A binder for this site faces a mixed chemical problem: flexible, positively charged arginines and a lysine sit in loops beside strands that offer a histidine, nonpolar side chains and backbone groups for hydrogen bonding. The target is an OB-fold nucleic acid binding domain-containing protein from Actinomycetota.

Target sequence: MGIRNMVKGLKTPVDELDRQRVQGRFEPHREGRVALSECPLRQKVEVIGEVSRMRVVPRAGCPSLEIVVSDGSGEATAVFHGRRRIKGIGPGQAIALCGVARQSNGRMVFLNPAYTLLA

The binder is a 71-residue minibinder with two helices joined by a loop.

Starting sequence: NEIEEELEEKKEAFAYIRMVLREMIDAYDEQKKNGYPLADGQEEDSLKDIREVRANLLKVLGEIKELEAQL

Folding the sequences together gives this model.
């Protein structure tokens, strides 16, 4: 028996349980909103999820804040040009985004979307 | 030469920062108009960042004028 195979099996179920937790958090709040896995491009939509990670991308004169949002079905990145931080936004924060998604560098991106912080 | 090259780089930075400023102002206006009002602390936070970008844009404009005077 391989210890490596045992550890792999334990890790895989935990990752799926976390995805299911996130999906369960936001599925009841889908009214009028689009699942990230089914989000159309180039249309104004509202999506909801939790911040999974964030980073500041340096650019001469004007850094950008990138916030990855997940709803258990998929991920999208909200990009806020000229911002380094937004009060109240950190990992685990529930957020609604309203804007137009586009594909950029293999990712779904919302540029400067309207947002609401949720409980 | 070196002055002309630096001037071109500053003009490119100016154009980019100007675009960012326009985007930030548009996003601020869109947020307020579409039923996504910012909480008091978040509105001031957003306006502070907009003012900082505007200040940087004006600084780059001054640098461009200084370089142009050297040509």
């Amino acid at each position: 028996m391989g210890i490596r195979n045992m550890v792999k099996g334990l890790k895989t179920p935990v990752d799926e349980l976390d995805r299911q937790r996130v999906q369960g958090r936001f599925e009841p709040h889908r009214e009028g909103r689009v699942a990230l896995s089914e989000c159309p491009l180039r249309q104004k939509v509202e999506v909801i999820g939790e911040v999974s990670r964030m980073r500041v991308v340096p650019r001469a004169g004007c850094p950008s804040l990138e916030i990855v949002v997940s709803d258990g079905s998929g991920e999208a990145t909200a990009v806020f040009h000229g911002r380094r931080r937004i009060k109240g936004i950190g990992p685990g924060q529930a957020i609604a985004l309203c804007g137009v998604a586009r594909q950029s560098n293999g990712r779904m991106v919302f540029l400067n979307p309207a947002y609401t912080l949720l409980a | 030469n070196e002055i002309e090259e630096e001037l071109e780089e500053k003009k490119e930075a100016f154009a980019y920062i100007r675009m960012v400023l326009r985007e930030m102002i548009d996003a601020y206006d869109e947020q307020k108009k579409n039923g996504y009002p910012l909480a008091d602390g978040q509105e001031e936070d957003s306006l502070k960042d907009i003012r900082e970008v505007r200040a940087n844009l004006l600084k780059v404009l001054g640098e461009i004028k200084e370089l142009e005077a050297q040509l």

Every structure and every verdict on binding here is predicted from a computer model, not measured. Each variant makes substitutions in the binder and is compared with the baseline, the best design so far.

## Position 31

What does Gln31Asn do in the first helix? It is expected to hurt badly. Gln31 rests against target Ala114 and hydrogen-bonds to the backbone of target Tyr115, whereas the variant has no reliable modelled placement. The shorter amide may fall short in this arrangement.

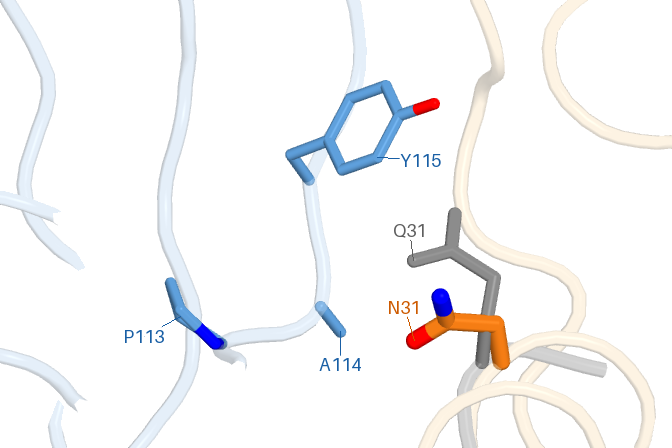
Gln31Asn near target Pro113, Ala114 and Tyr115, with the old side chain gray, the new one orange and target residues blue. Only one of the repeated predictions is pictured each time, with dashes for its possible hydrogen bonds; the text goes by what most predictions agree on, which may be fewer bonds.

## Loop and second helix

How do Tyr36Trp in the loop and Lys59Glu in the second helix fare? They are expected to help greatly, and the variant becomes the baseline. The contacts do not explain why. Tyr36 hydrogen-bonds to target Glu46 and lies against Cys98, Ala114, Tyr115 and Thr116, while Trp36 only grazes Tyr115. Position 59 has no lasting contact either way, and binder Asp45 loses its salt bridges.

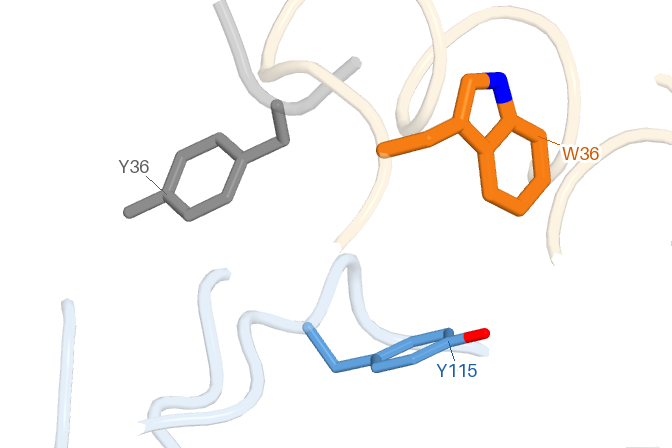
Tyr36Trp beside target Tyr115.

## Position 20

What follows from Val20Ala in the first helix? It is expected to hurt considerably. Valine touches target Cys62 and His81, but alanine reaches only His81, and binder Val53 loses target Gly82. Despite new contacts elsewhere, the smaller side chain may leave this arrangement underfilled.

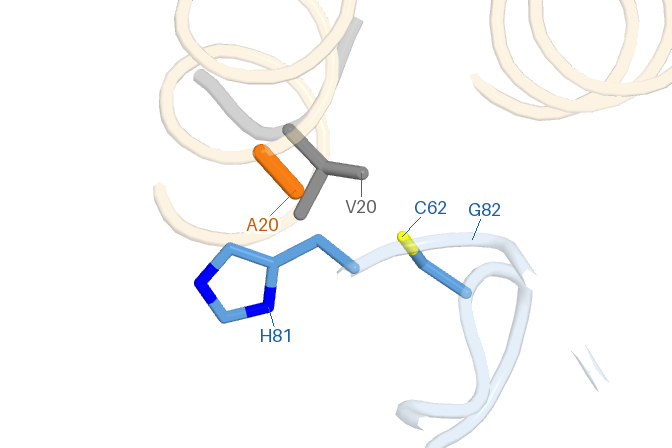
Val20Ala with target Cys62, His81 and Gly82.

## Both helices

What about Tyr16Lys, Glu23Gln, Asp49Glu and Asn56Glu together? The set is expected to hurt severely, and no dependable pose emerges. In the baseline, Tyr16 lies against target Arg59 and Ala60, Glu23 hydrogen-bonds to target His81, and Asp49 pairs with target Arg83. Any of these changes could contribute.

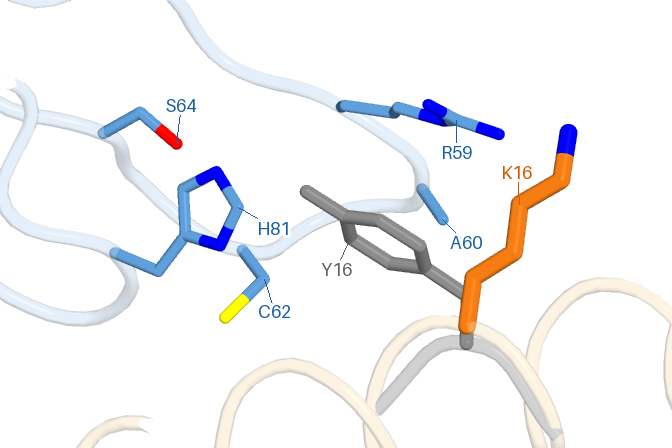
Tyr16Lys near target Arg59, Ala60 and Cys62.

## An amide and three nonpolar residues

Where do Gln31Asn, Pro37Ile, Glu52Phe and Val53Ile lead? They are expected to hurt greatly. Asn31 bonds to the backbone of target Asn112 instead of Tyr115. Ile37, in the loop, loses proline's contacts with target Tyr115 and Leu117. On the second helix, Phe52 finds no steady partner and Ile53 keeps target Gly82, so the added bulk appears to gain little.

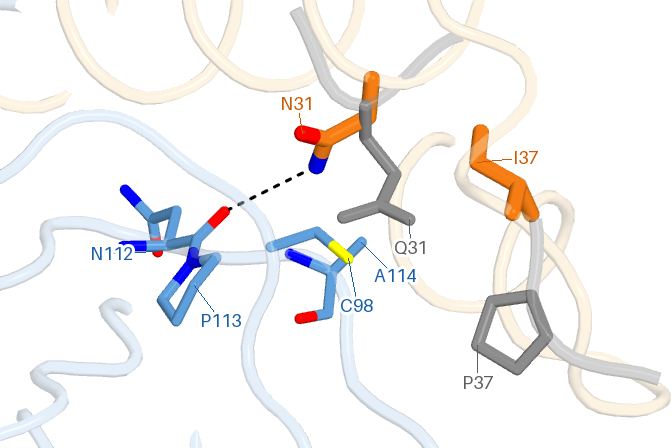
Gln31Asn and Pro37Ile with target Cys98, Asn112, Pro113 and Ala114.

## Position 19

What does Met19Lys bring to the first helix? It is expected to help, and is carried forward. Neither side chain steadily touches the target. Binder Tyr16 regains target Cys62, while binder Lys48 approaches the like-charged target Arg85. Lysine may suit an exposed position, but the contacts give no clear explanation.

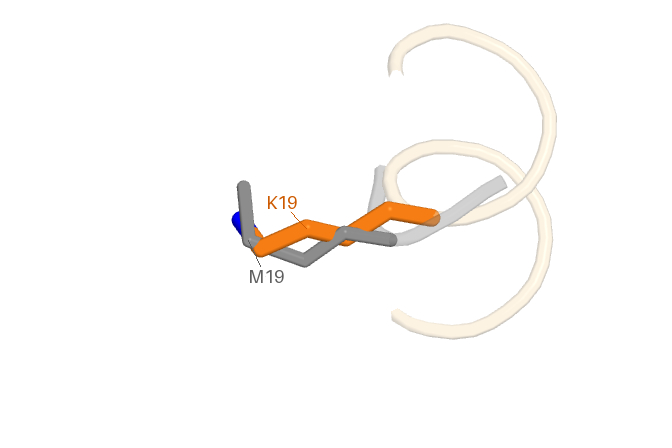
Met19Lys, with no target residue close enough to draw.

## Position 45

How does the second helix take Asp45Gly? The substitution is expected to hurt. In the current baseline, Asp45 again forms salt bridges with target Arg83 and Arg85, and bonds to the Lys87 backbone. Glycine merely brushes Arg83. Losing the charge pairing probably matters, and glycine also tends to destabilize helices.

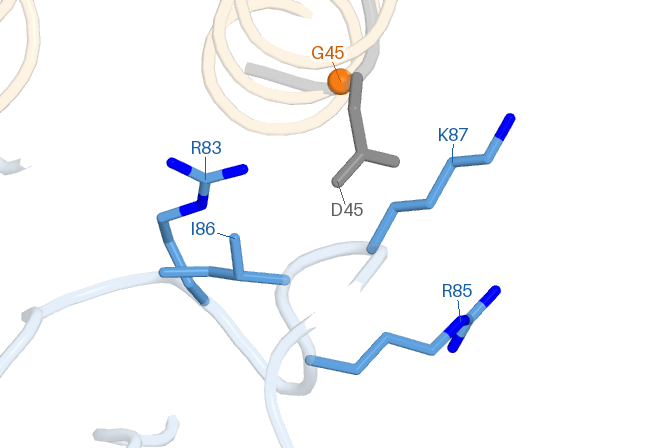
Asp45Gly with target Arg83, Arg85 and Lys87.

## Positions 23 and 42

What happens with Glu23Asp and Gln42Leu, one on each helix? The pair is expected to hurt. The shorter Asp23 loses the hydrogen bond to target His81. Leu42 rests against target Lys87 but cannot make glutamine's bonds to that residue's backbone and to Tyr115. Either loss could be responsible.

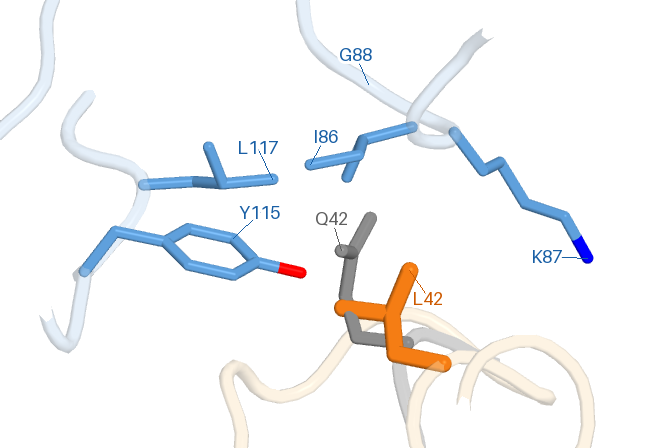
Gln42Leu near target Lys87, Tyr115 and Leu117.

## An alanine and three acids

How do Ala13Ser, Glu23Lys, Asp49Phe and Glu52Asp compare? Together they are expected to hurt badly. The binder shifts, and none of the new residues holds a contact. Glu23's bond to target His81 disappears, as do the salt bridges from Asp49 to target Arg83 and Arg85 and from Glu52 to target Arg84. Removing acids from this basic surface is a plausible cause.

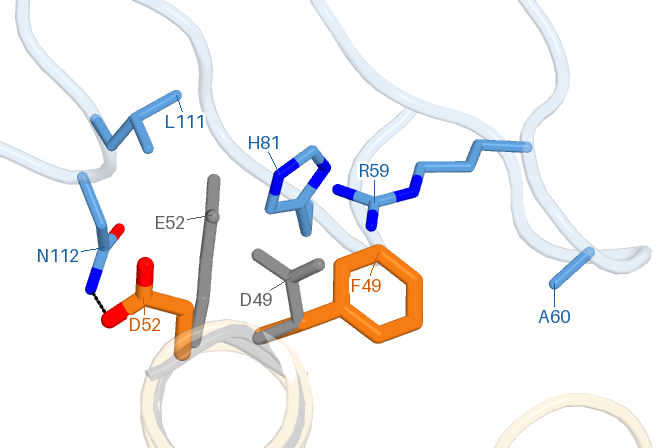
Asp49Phe and Glu52Asp, with target Arg59, His81 and Asn112.

## Positions 20 and 23

What do Val20Leu and Glu23Tyr do to the first helix's contact face? They are expected to hurt severely, leaving the placement uncertain. Both original residues meet target His81, valine by packing and glutamate by hydrogen bonding. Two larger side chains may crowd it.

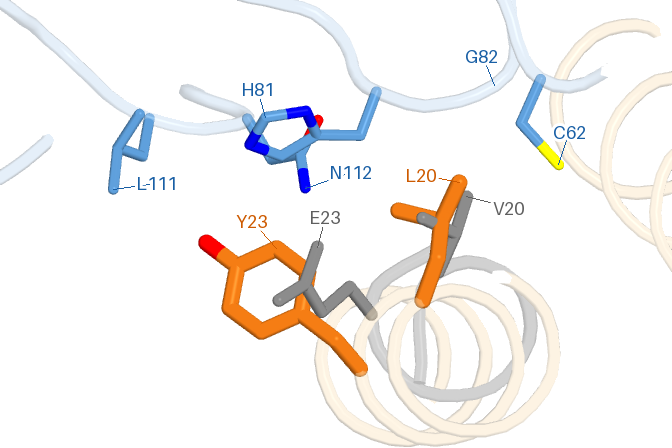
Val20Leu and Glu23Tyr around target Cys62, His81 and Leu111.

## Four smaller side chains

What comes of combining Val20Ala, Arg22Gly, Gln31Asn and Glu43Ala? The combination is expected to help, and all four enter the baseline. The binder shifts: Ala20 touches target His81, and Asn31 bonds to the backbone of target Asn112 while resting on Ala114. Binder Glu23, Ala27 and Asn34 gain contacts with target Leu111, Asn112 and Lys44, respectively, though some others are lost. Positions 22 and 43 have no steady contact before or after.

Val20Ala and Gln31Asn each fare poorly alone in earlier baselines, so their value seems to depend on context. Perhaps the smaller residues jointly allow a different fit.

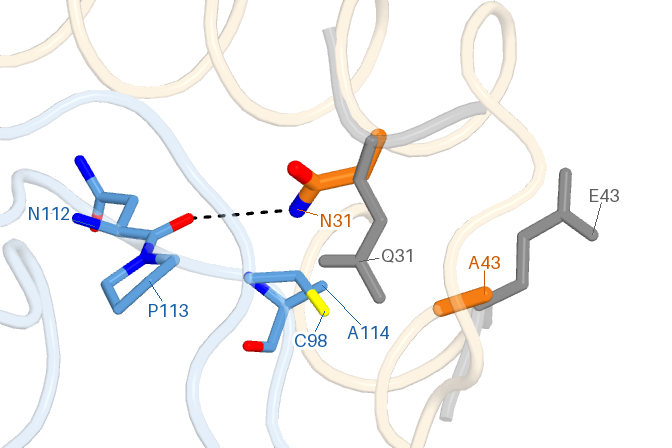
Gln31Asn and Glu43Ala, with target Asn112, Pro113 and Ala114.

## Positions 24 and 42

What is the effect of Met24Ser and Gln42Val? They are expected to hurt greatly, and the model finds no convincing pose. Met24 lies against target His81, and Gln42 now bonds to the backbone of target Pro113 and Tyr115. Serine offers little packing surface, and valine's side chain cannot hydrogen-bond.

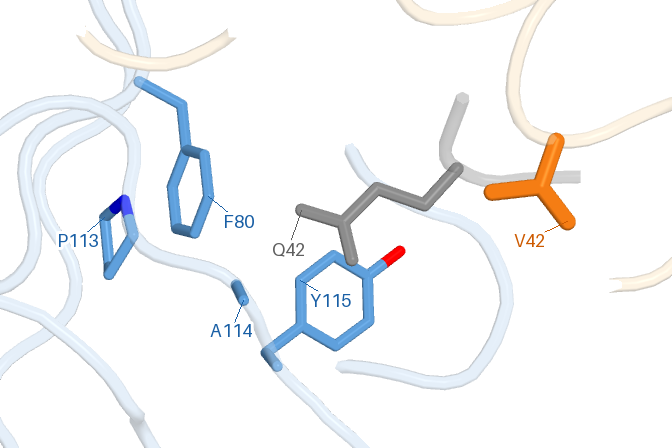
Gln42Val near target Phe80, Pro113 and Tyr115.

## Position 16

What does Tyr16Lys do alone on the first helix? It is expected to hurt badly. Tyrosine packs against target Arg59, which lysine scarcely reaches. An aromatic ring can lie along an arginine, whereas another positive charge is probably repelled.

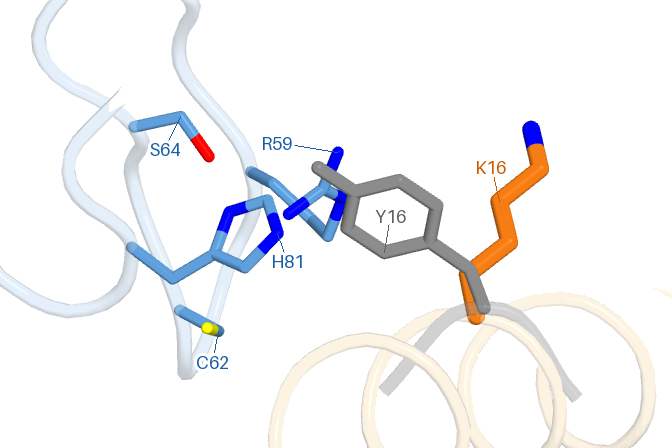
Tyr16Lys with target Arg59, Cys62 and His81.

## Around the loop and beyond

How do Asn34Ala, Trp36Phe, Asp45Glu and Asn56Lys turn out? They are expected to hurt considerably. Trp36 now nestles among target Lys44, Cys98, Gly99 and Ala114, but the smaller phenylalanine keeps only Ala114. Ala34 loses a hydrogen bond to target Lys44, Glu45 the salt bridge to target Arg83, and Lys56 a bond to the target's Gly61 backbone. No single loss can be blamed.

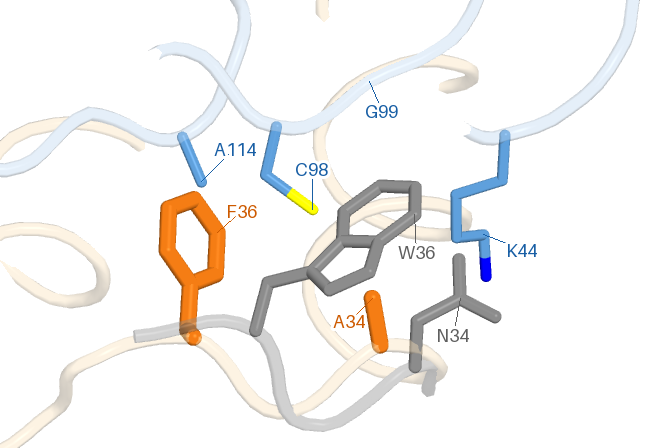
Trp36Phe and Asn34Ala with target Lys44, Cys98, Gly99 and Ala114.

## Positions 20, 31, 36 and 43

What results from Ala20Val, Asn31Trp, Trp36Tyr and Ala43Glu? This variant is expected to hurt severely and has no trustworthy pose. Three substitutions restore starting residues, while Trp31 puts a large ring where a small amide bonds to the target's Asn112 backbone. Crowding is possible but not isolated.

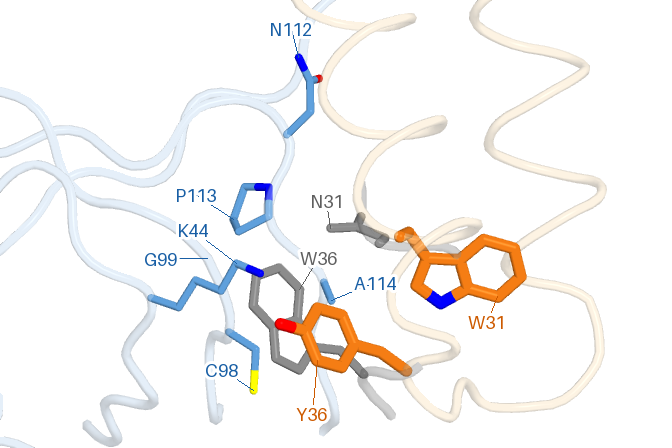
Trp36Tyr and Asn31Trp near target Lys44, Cys98, Asn112 and Ala114.

## Position 23

What does reversing a charge with Glu23Lys do? It is expected to hurt. Lysine still lies against target His81 and Leu111, but the hydrogen bond to His81 is gone. This suggests that the carboxylate contributes more than packing alone.

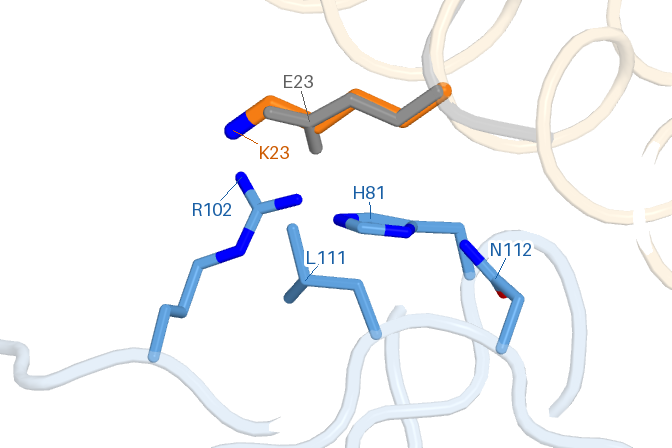
Glu23Lys with target His81, Arg102 and Leu111.

## Along the helical faces

How do Ile17Leu, Ala20Asn, Ala27Val and Asn56Ser perform? They are expected to hurt greatly, with no credible placement. In the baseline, Ile17 and Asn56 meet target Gly61, while Ala20 and Ala27 sit against target His81 and Asn112. Enlarging both alanines may hold the helix away.

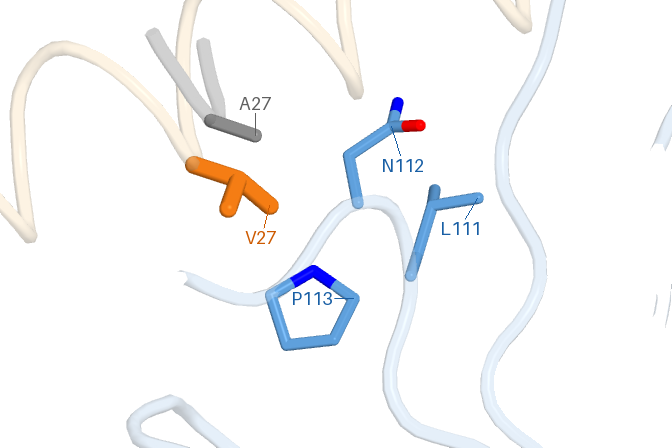
Ala27Val beside target Leu111, Asn112 and Pro113.

## Positions 27 and 38

What about Ala27Tyr in the first helix with Leu38Met in the loop? The pair is expected to hurt badly. Tyr27 keeps target Asn112 and adds packing and a backbone hydrogen bond at Pro113. However, Met38 gives up leucine's contact with target Ala114, and binder Pro37 loses target Thr116. The new contacts may not offset a loosened loop.

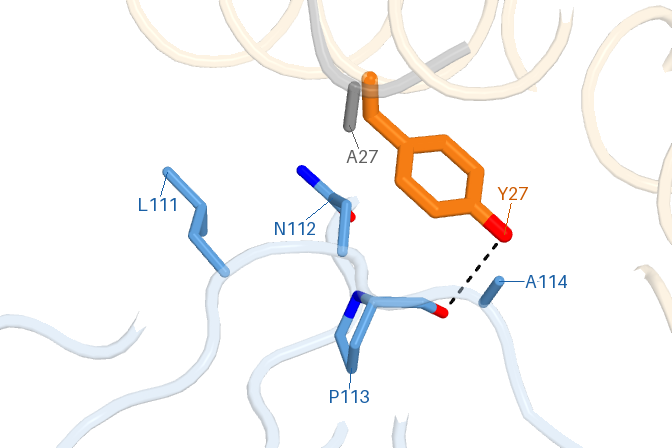
Ala27Tyr with target Asn112, Pro113 and Ala114.

## What the predictions favor

The best design carries Met19Lys, Val20Ala, Arg22Gly, Gln31Asn, Tyr36Trp, Glu43Ala and Lys59Glu. It is predicted to bind far better than the start, with a confidently modelled interface.

Final sequence: NEIEEELEEKKEAFAYIRKALGEMIDAYDENKKNGWPLADGQAEDSLKDIREVRANLLEVLGEIKELEAQL

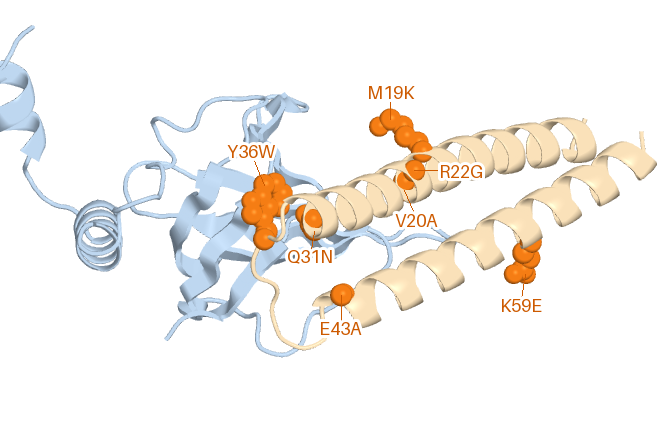
The final complex, with the target pale blue, the binder pale orange and side chains that differ from the start as orange spheres.

On the binder's first helix, the predictions favor an aromatic Tyr16 against target Arg59, and Glu23's hydrogen bond and Met24's packing at target His81. Small Ala20, Ala27 and Asn31 suit the final arrangement, though shrinking position 20 or 31 alone is unfavorable in earlier baselines.

In the binder's loop, they favor a broad Trp36 ring against target Cys98 and Ala114, supported by nonpolar Pro37 and Leu38. On the second helix, acidic Asp45 and Asp49 complement target Arg83, while the amides of Gln42 and Asn56 bond to the target's backbone.

The predictions argue against lysine at binder position 16 or 23 and against removing Asp45's side chain. Less certainly, since these changes come in groups, they discourage bulk at positions 20, 27 and 31 and side chains that cannot hydrogen-bond at position 42.